# Interface variants of a nanobody against a DUF86 domain-containing protein

## Target and starting design

The target was a DUF86 domain-containing protein, and the chain modelled may be one domain of it. Structures and outcomes alike were computed, and nothing here has been tested at the bench.

Target sequence: MKRDYKLFIKDILECIARIDEFIKGIDFDKFVQDDKTSSAVVRKIEIIGEATKNIPKHIRQRYKDVPWSDMAKMRDKITHFYFGIDYEVVWKVIKERLPEIKPIIHKILDEMEE

The site lay mostly on helices, from Asp70 to Lys77 and from Val89 to Ile104, with a loop contributing Lys64, Asp65 and Pro67. It mixed greasy residues (Met71, Met74, Val93, Ile101, Ile104) with charged ones of both signs, among them Lys92, Glu96, Arg97 and Glu100.

The binder was a nanobody, numbered sequentially along the chain shown.

Starting nanobody: EVQLVESGGGLVQAGGSLRLSCAASGRTSSILFIGWFRQAPGKERTFVARIGWVTGRTYYADSVKGRFTISRDNAKNTVYLQMNSLKPEDTAIYYCAARVGFNFDDEPDYWGQGTQVTVSS

Structure prediction before any mutation:
């Protein structure tokens, strides 16, 4: 139902916005040392992945330029090393990957609200 | 499918400039990043620069910062690499490359055929 997946799209955008707030003004070294901030970021990444898994197949096919599979896999990809978290991968995701997809996801939401 | 075609390579004297072009075609709306790698003779392919297809954010290897500028023209689906203050060590085949996903291992999804840049001393 259109309203159900609209909420998941909104959840993705909110998580991206909260991640941007959490890391404002800090570099990678400070991010790794700040267990509260890095844990909060990882949790938002998990929420993005779960919300993505709830996007219906027909919506993913309509917007096939969005990397839905990669978004759903983020949790698994960041947990492979040592005690579970690869902070270099997390940093690339939050500084490079998520900002690039944010306008694309926002456009999807805009089309739904018209 | 994305297809990438490079142009603009050639021979140039040290201290000179070249501008490379990469024309993208096919399903270009799926591109997240597009940019340049280079491969010097006998060496591994290394990152040079990339630009976010949607946001225009730029990323450079340390060896080219301040000398190279990546830019895009989305109306033409084309990315440019302006290379200034060229050095003999910039001699390489330059490849255009594109990513359509997050690429957690930083490997591009699509490659061009390459264009030769030769910088003479």

In the starting model, CDR1 met the loop through Arg27 and Ser29, while Phe33 lay against target Glu96, Arg97 and Glu100. CDR2 ran along Glu100, and CDR3 placed Phe102 and Phe104 on the greasy helical surface. Each variant below was compared with the reference, the best design so far, and replaced it only if predicted to be better.

## F33Y with T55G

The first variant carried two swaps. Phe33 (CDR1) packed against target Glu96, Arg97 and Glu100; Thr55 (CDR2) hydrogen-bonded to Glu100 through both backbone and side chain. The predicted grip of the F33Y, T55G variant on the target loosened greatly, and no binding arrangement was modelled with confidence. Glycine removed Thr55's side-chain hydrogen bond, a likely contributor, but the two swaps were not separated here.

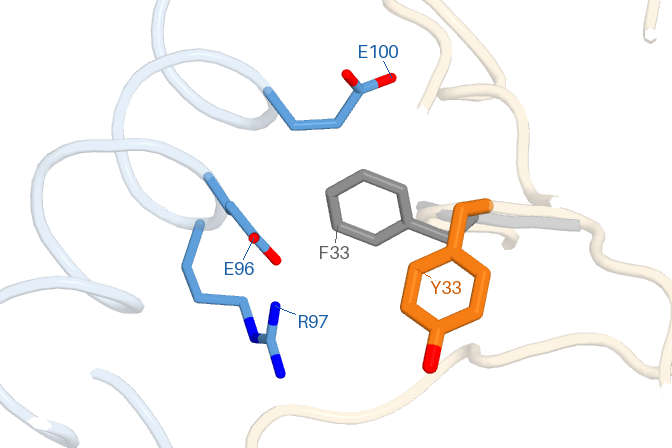
Close-up of F33Y laid onto the earlier design's pose, with the old side chain gray, the new one orange and target Glu96, Arg97 and Glu100 blue. Dashes in these pictures mark polar contacts in a single prediction; the text goes by what most predictions agree on, which may be fewer bonds.

## T55K with Y59H

Thr55 was changed again, this time to lysine, together with Tyr59 (CDR2), whose ring lay on target Glu96. Owing to T55K and Y59H, the complex was predicted to weaken greatly, with no trustworthy placement. Lysine's length may have suited the close contact with Glu100 poorly, despite its favorable charge. The share owed to Y59H is unknown.

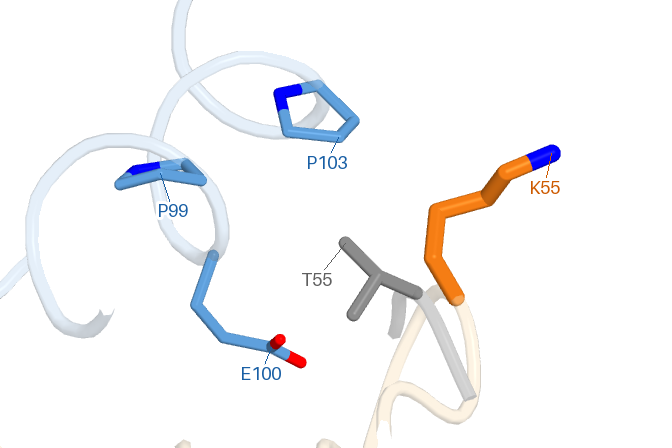
Close-up of T55K laid onto the earlier design's pose, with target Pro99, Glu100 and Pro103.

## N103S

Asn103 (CDR3) touched the target through a backbone hydrogen bond to Arg97. The sequence containing N103S was predicted to bound the target more loosely, by a plain margin, and its placement was uncertain. Since the swap left the backbone group in place, the contacts do not explain the loss.

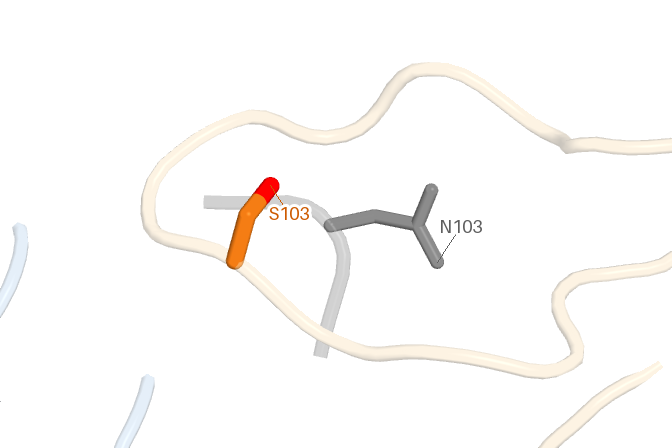
Close-up of N103S laid onto the earlier design's pose, with no target residue near enough to be drawn.

## R57P with F102L

Arg57 (CDR2) only grazed target Lys95 and Pro99. Phe102 (CDR3) was far more engaged: its ring covered Pro67, Asp70, Met71, Met74, Arg97, Leu98 and Ile101, and its backbone hydrogen-bonded to Asp70 and Arg97. The modelled grip of the R57P, F102L variant loosened greatly, without a confident arrangement. Leucine is smaller than phenylalanine and lacks its ring, so it probably filled this surface less well, though R57P may also have contributed.

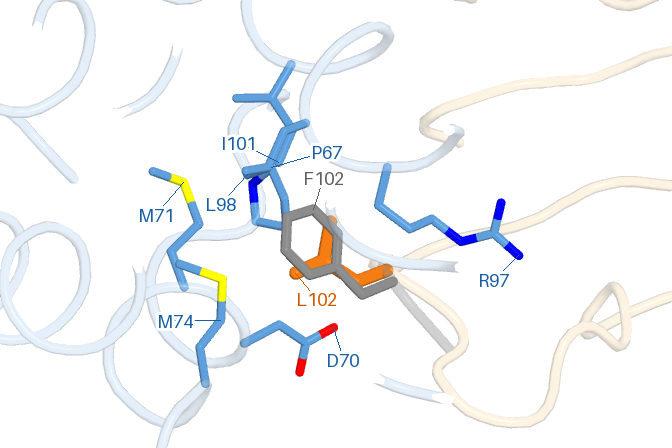
Close-up of F102L, with target Pro67, Asp70, Met71, Met74, Arg97, Leu98 and Ile101.

## R99A with F102D

Arg99 (CDR3) sat near target Arg97, two positive charges side by side. It was swapped for alanine while Phe102, on its greasy patch, became aspartate. Owing to R99A and F102D, the complex was expected to weaken greatly, and no reliable pose emerged. A charged side chain was probably a poor replacement for an aromatic ring among methionines and Ile101; the effect of R99A cannot be read from this pair.

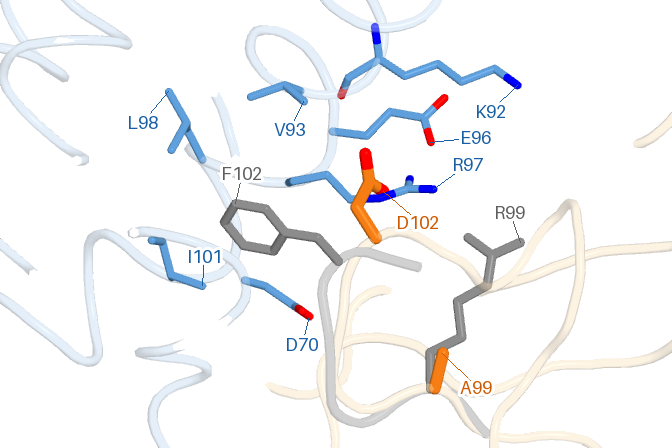
Close-up of F102D and R99A laid onto the earlier design's pose, with target Asp70, Lys92, Val93, Glu96, Arg97, Leu98 and Ile101.

## F104L

Phe104 (CDR3) rested on target Asp70, Met74, Lys77 and Val93. The sequence containing F104L was predicted to bind the target much more loosely, and the model was unsure where it sat. Leucine kept the greasy character but gave up the ring and some bulk, which probably cost contact area.

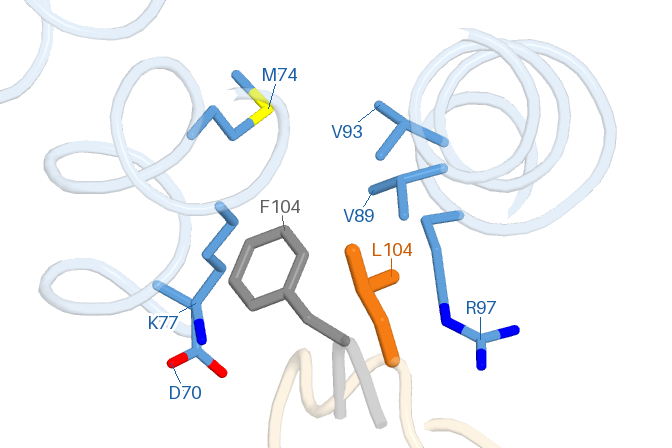
Close-up of F104L, with target Asp70, Met74, Lys77, Val89, Val93 and Arg97.

## V54N with T55K

Val54 (CDR2) packed on target Pro103 and Ile104 and made a backbone hydrogen bond to Glu100. Its neighbor Thr55, bonded to the same glutamate, became lysine once more. The predicted grip of the V54N, T55K variant loosened greatly, with no dependable placement. Asparagine is more polar than valine and may have suited Pro103 and Ile104 less well, but T55K is an equally possible cause.

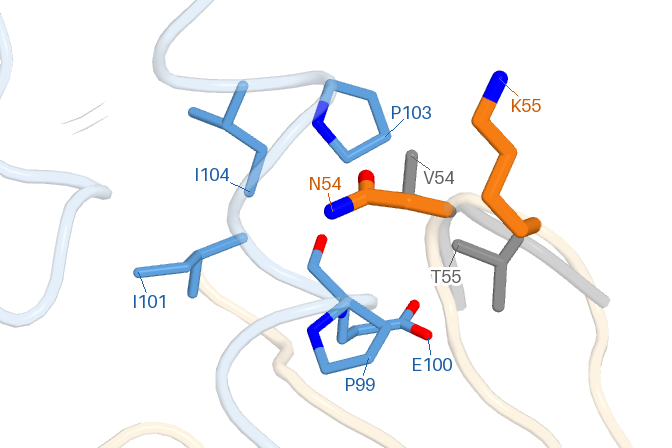
Close-up of T55K and V54N laid onto the earlier design's pose, with target Pro99, Glu100, Ile101, Pro103 and Ile104.

## N103R

Asn103, with its backbone hydrogen bond to target Arg97, was next changed to arginine. Owing to N103R, the complex was predicted to weaken greatly, and its arrangement could not be modelled confidently. Another positive charge near Arg97, and a much longer side chain, were probably unwelcome.

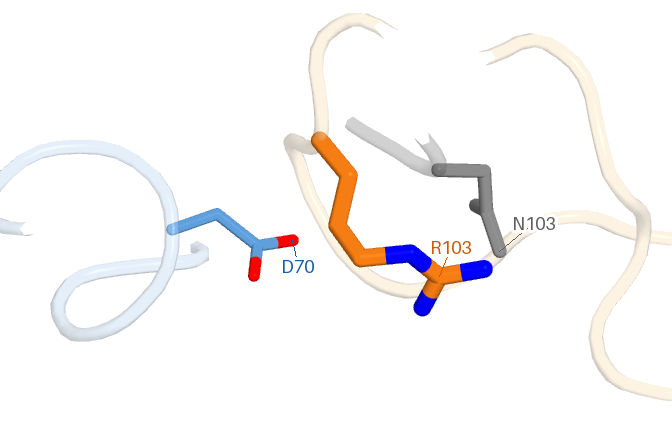
Close-up of N103R laid onto the earlier design's pose, with target Asp70.

## R99E with N103S

Here Arg99, beside the like-charged target Arg97, became glutamate, and Asn103, backbone-bonded to that same arginine, became serine. The sequence containing R99E and N103S was predicted to bind the target much more tightly, and it became the new reference.

Glu99 now formed a salt bridge with Arg97, and the backbone of Ser103 hydrogen-bonded to Lys92 instead of Arg97. Leu32 also reached Pro67, and Thr55 reached Pro103, while the binder's Asp106 lost its salt bridge to Arg97. Replacing repulsion with attraction at Arg97 is the likeliest reason. N103S had fared worse alone, so the gain probably depended on R99E, though R99E was never modelled by itself.

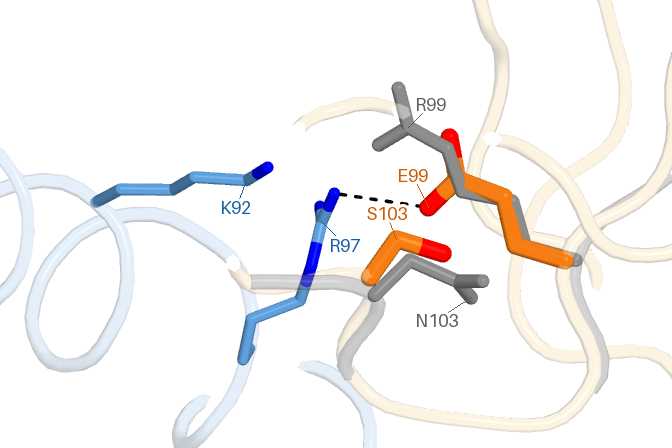
Close-up of N103S and R99E, with target Lys92 and Arg97.

## F102P

In the new reference, Phe102 still covered the patch from target Pro67 to Ile101 and kept its backbone hydrogen bonds to Asp70 and Arg97. The modelled grip of the F102P variant loosened greatly, and no confident pose remained. Proline is small and has no aromatic ring, so it probably left much of this surface uncovered.

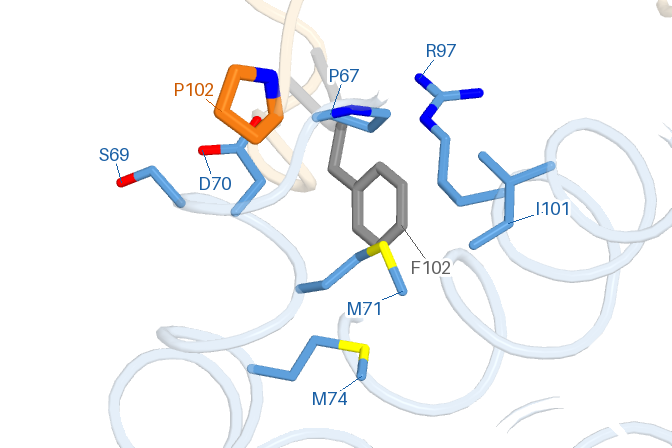
Close-up of F102P laid onto the earlier design's pose, with target Pro67, Ser69, Asp70, Met71, Met74, Arg97 and Ile101.

## V54N with R57I

Val54, on target Pro103 and Ile104, was changed to asparagine again, now alongside Arg57, which skimmed Lys95 and Pro99. Owing to neither swap did the complex change appreciably: it was predicted to stay about as strong, and the reference was kept.

Asn54 retained the backbone hydrogen bond to Glu100 and added one from its side chain to that residue's backbone, but its packing on Pro103 and Ile104 was gone. Ile57 made no lasting contact. The new hydrogen bond may have offset the lost greasy contact.

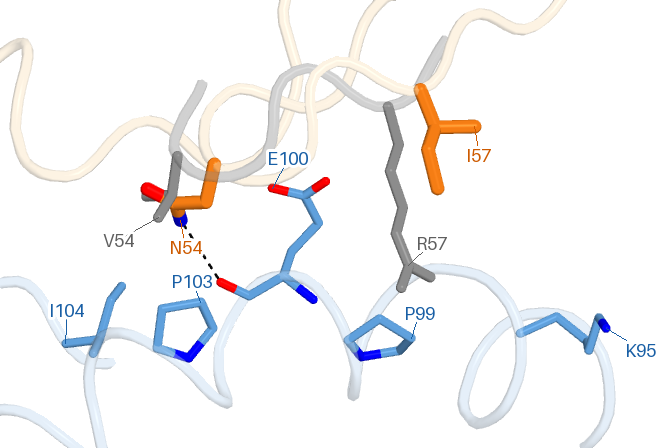
Close-up of V54N and R57I, with target Lys95, Pro99, Glu100, Pro103 and Ile104.

## Y59L with S103D

Tyr59 lay on target Glu96, and Ser103 held Lys92 by a backbone hydrogen bond. The sequence containing Y59L and S103D was predicted to bind the target much more loosely. Asp103 kept that bond and gained salt bridges with Lys92 and Arg97, yet Leu59 lost its hold on Glu96, and Arg27 lost its links to Lys64 and Asp65. The added attraction evidently did not compensate in the model; which swap did the damage is unresolved.

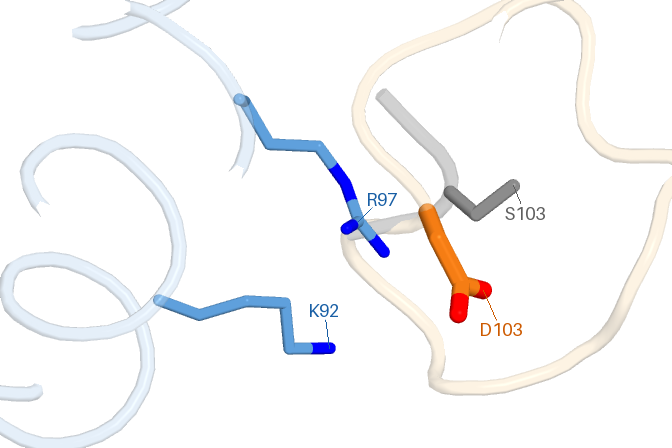
Close-up of S103D, with target Lys92 and Arg97.

## F33W

Phe33, against target Glu96, Arg97 and Glu100, was enlarged to tryptophan. The predicted grip of the F33W variant loosened greatly, with no settled placement. Tryptophan is also aromatic, so its extra bulk is the likelier problem.

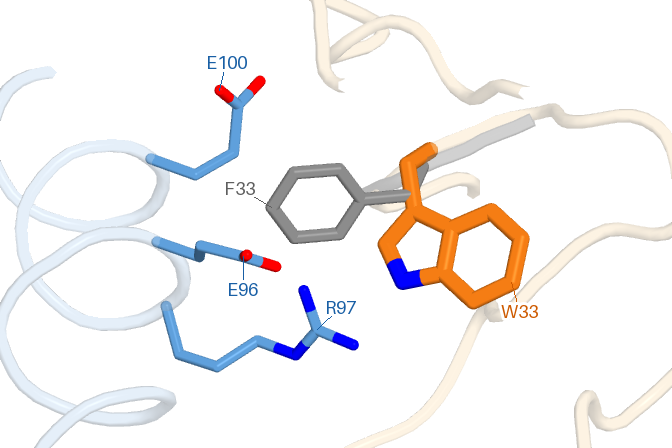
Close-up of F33W laid onto the earlier design's pose, with target Glu96, Arg97 and Glu100.

## R50Y

Arg50 (CDR2) formed a salt bridge with target Glu96, although it also sat near the like-charged Arg97. Owing to R50Y, the complex was predicted to weaken greatly, and the model found no confident arrangement. Tyrosine carries no positive charge to pair with Glu96, and that loss probably outweighed any relief near Arg97.

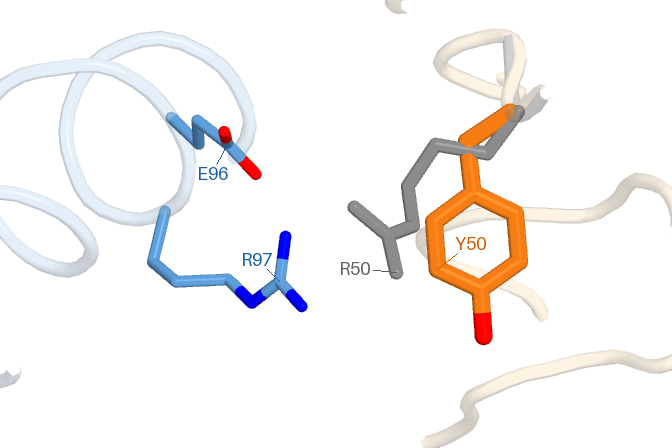
Close-up of R50Y laid onto the earlier design's pose, with target Glu96 and Arg97.

## F102H

Phe102, on its broad patch around target Met71, Met74 and Ile101, was swapped for histidine. The sequence containing F102H was predicted to bind the target much more loosely, again without a reliable pose. Histidine has an aromatic ring, but a smaller and more polar one, probably less at home on this greasy surface.

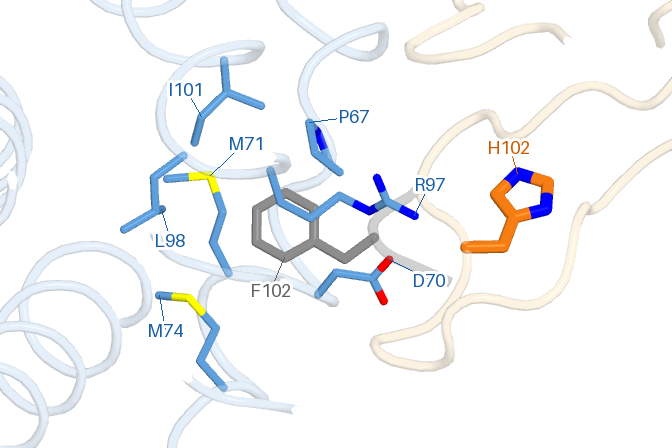
Close-up of F102H laid onto the earlier design's pose, with target Pro67, Asp70, Met71, Met74, Arg97, Leu98 and Ile101.

## Y59I

Tyr59, resting on target Glu96, was changed alone, to isoleucine. The modelled grip of the Y59I variant loosened by a plain margin. Ile59 still packed on Glu96, but it is smaller and lacks the ring and hydroxyl, so the contact was probably poorer.

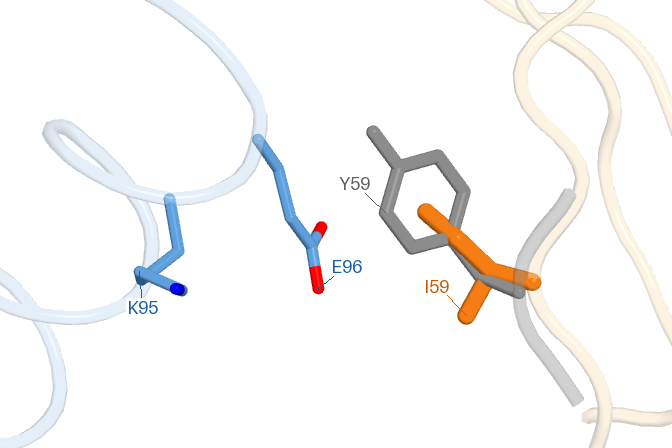
Close-up of Y59I, with target Lys95 and Glu96.

## V54L with G101S

Val54 touched target Pro103 and Ile104 and bonded to Glu100 through its backbone; Gly101 (CDR3) just brushed Pro67 and Asp70. Owing to V54L and G101S, the complex was predicted to weaken greatly. Leu54 kept the Glu100 bond and Ile104 but lost Pro103, and Ser101 barely met Asp70. Contacts from Arg27, Leu32 and Thr55 also thinned. Added bulk at either position may have disturbed the fit, but the pair was not separated.

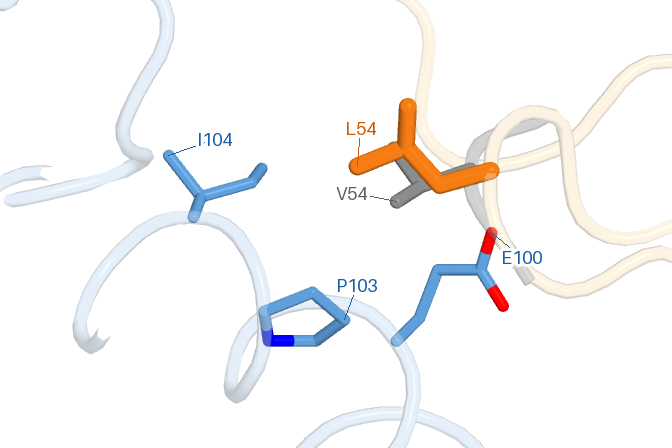
Close-up of V54L, with target Glu100, Pro103 and Ile104.

## E107I

Glu107 (CDR3) made no lasting contact with the target. The sequence containing E107I was predicted to bind the target more tightly, by a plain margin, and became the reference. Ile107 did not touch the target either, so the contacts do not explain the gain.

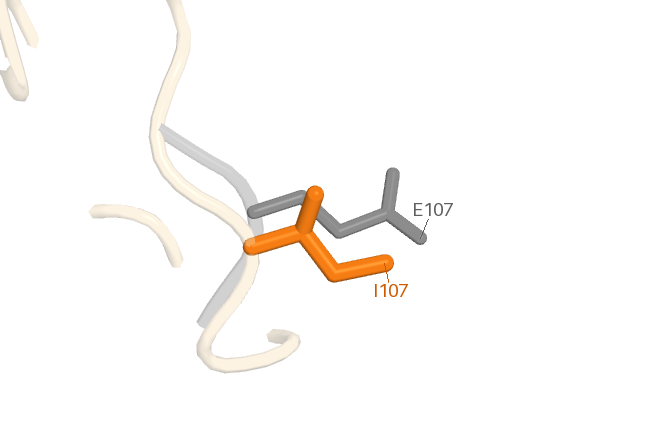
Close-up of E107I, with no target residue near enough to be drawn.

## Final design

The best design carried R99E, N103S and E107I, and was predicted to bind far more strongly than the starting nanobody, with a confidently modelled interface.

Final nanobody: EVQLVESGGGLVQAGGSLRLSCAASGRTSSILFIGWFRQAPGKERTFVARIGWVTGRTYYADSVKGRFTISRDNAKNTVYLQMNSLKPEDTAIYYCAAEVGFSFDDIPDYWGQGTQVTVSS

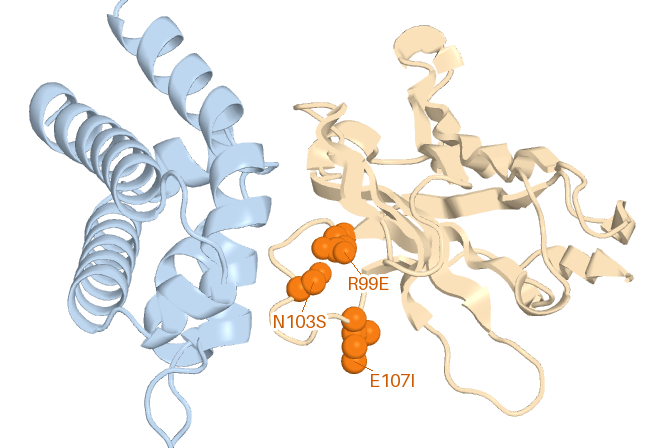
The whole final complex, with the target pale blue, the binder pale orange and the side chains that differ from the start shown as orange spheres.

## What this target wants from a binder

The predictions favored large, greasy aromatic side chains in CDR3. Phe102 belonged on the patch from target Pro67 to Ile101, where proline and histidine each failed alone and leucine and aspartate failed in pairs. Phe104 belonged beside Met74 and Val93, where leucine was not enough. In CDR1, phenylalanine was favored at 33: tryptophan fared much worse alone, as did tyrosine in a pair.

Charge needed matching residue by residue. Arg50 was best kept to pair with target Glu96. Near target Arg97, a negative residue at 99 looked favorable, though it was modelled only together with N103S. Position 103 depended on context: serine did worse alone but was part of the much stronger pair, arginine was poor, and aspartate was tried only beside Y59L.

Along CDR2, Thr55 was best left to hold Glu100, since every pair that changed it fared much worse. Tyr59 was preferred over isoleucine, with leucine and histidine also failing in pairs. Position 54 accepted asparagine in one pair, while leucine there accompanied a large loss.

What to avoid, then, is shrinking or polarizing the CDR3 aromatics, enlarging residue 33, and adding positive charge near Arg97. The E107I gain also suggests that positions away from the contact surface deserve testing, even when the contacts offer no reason.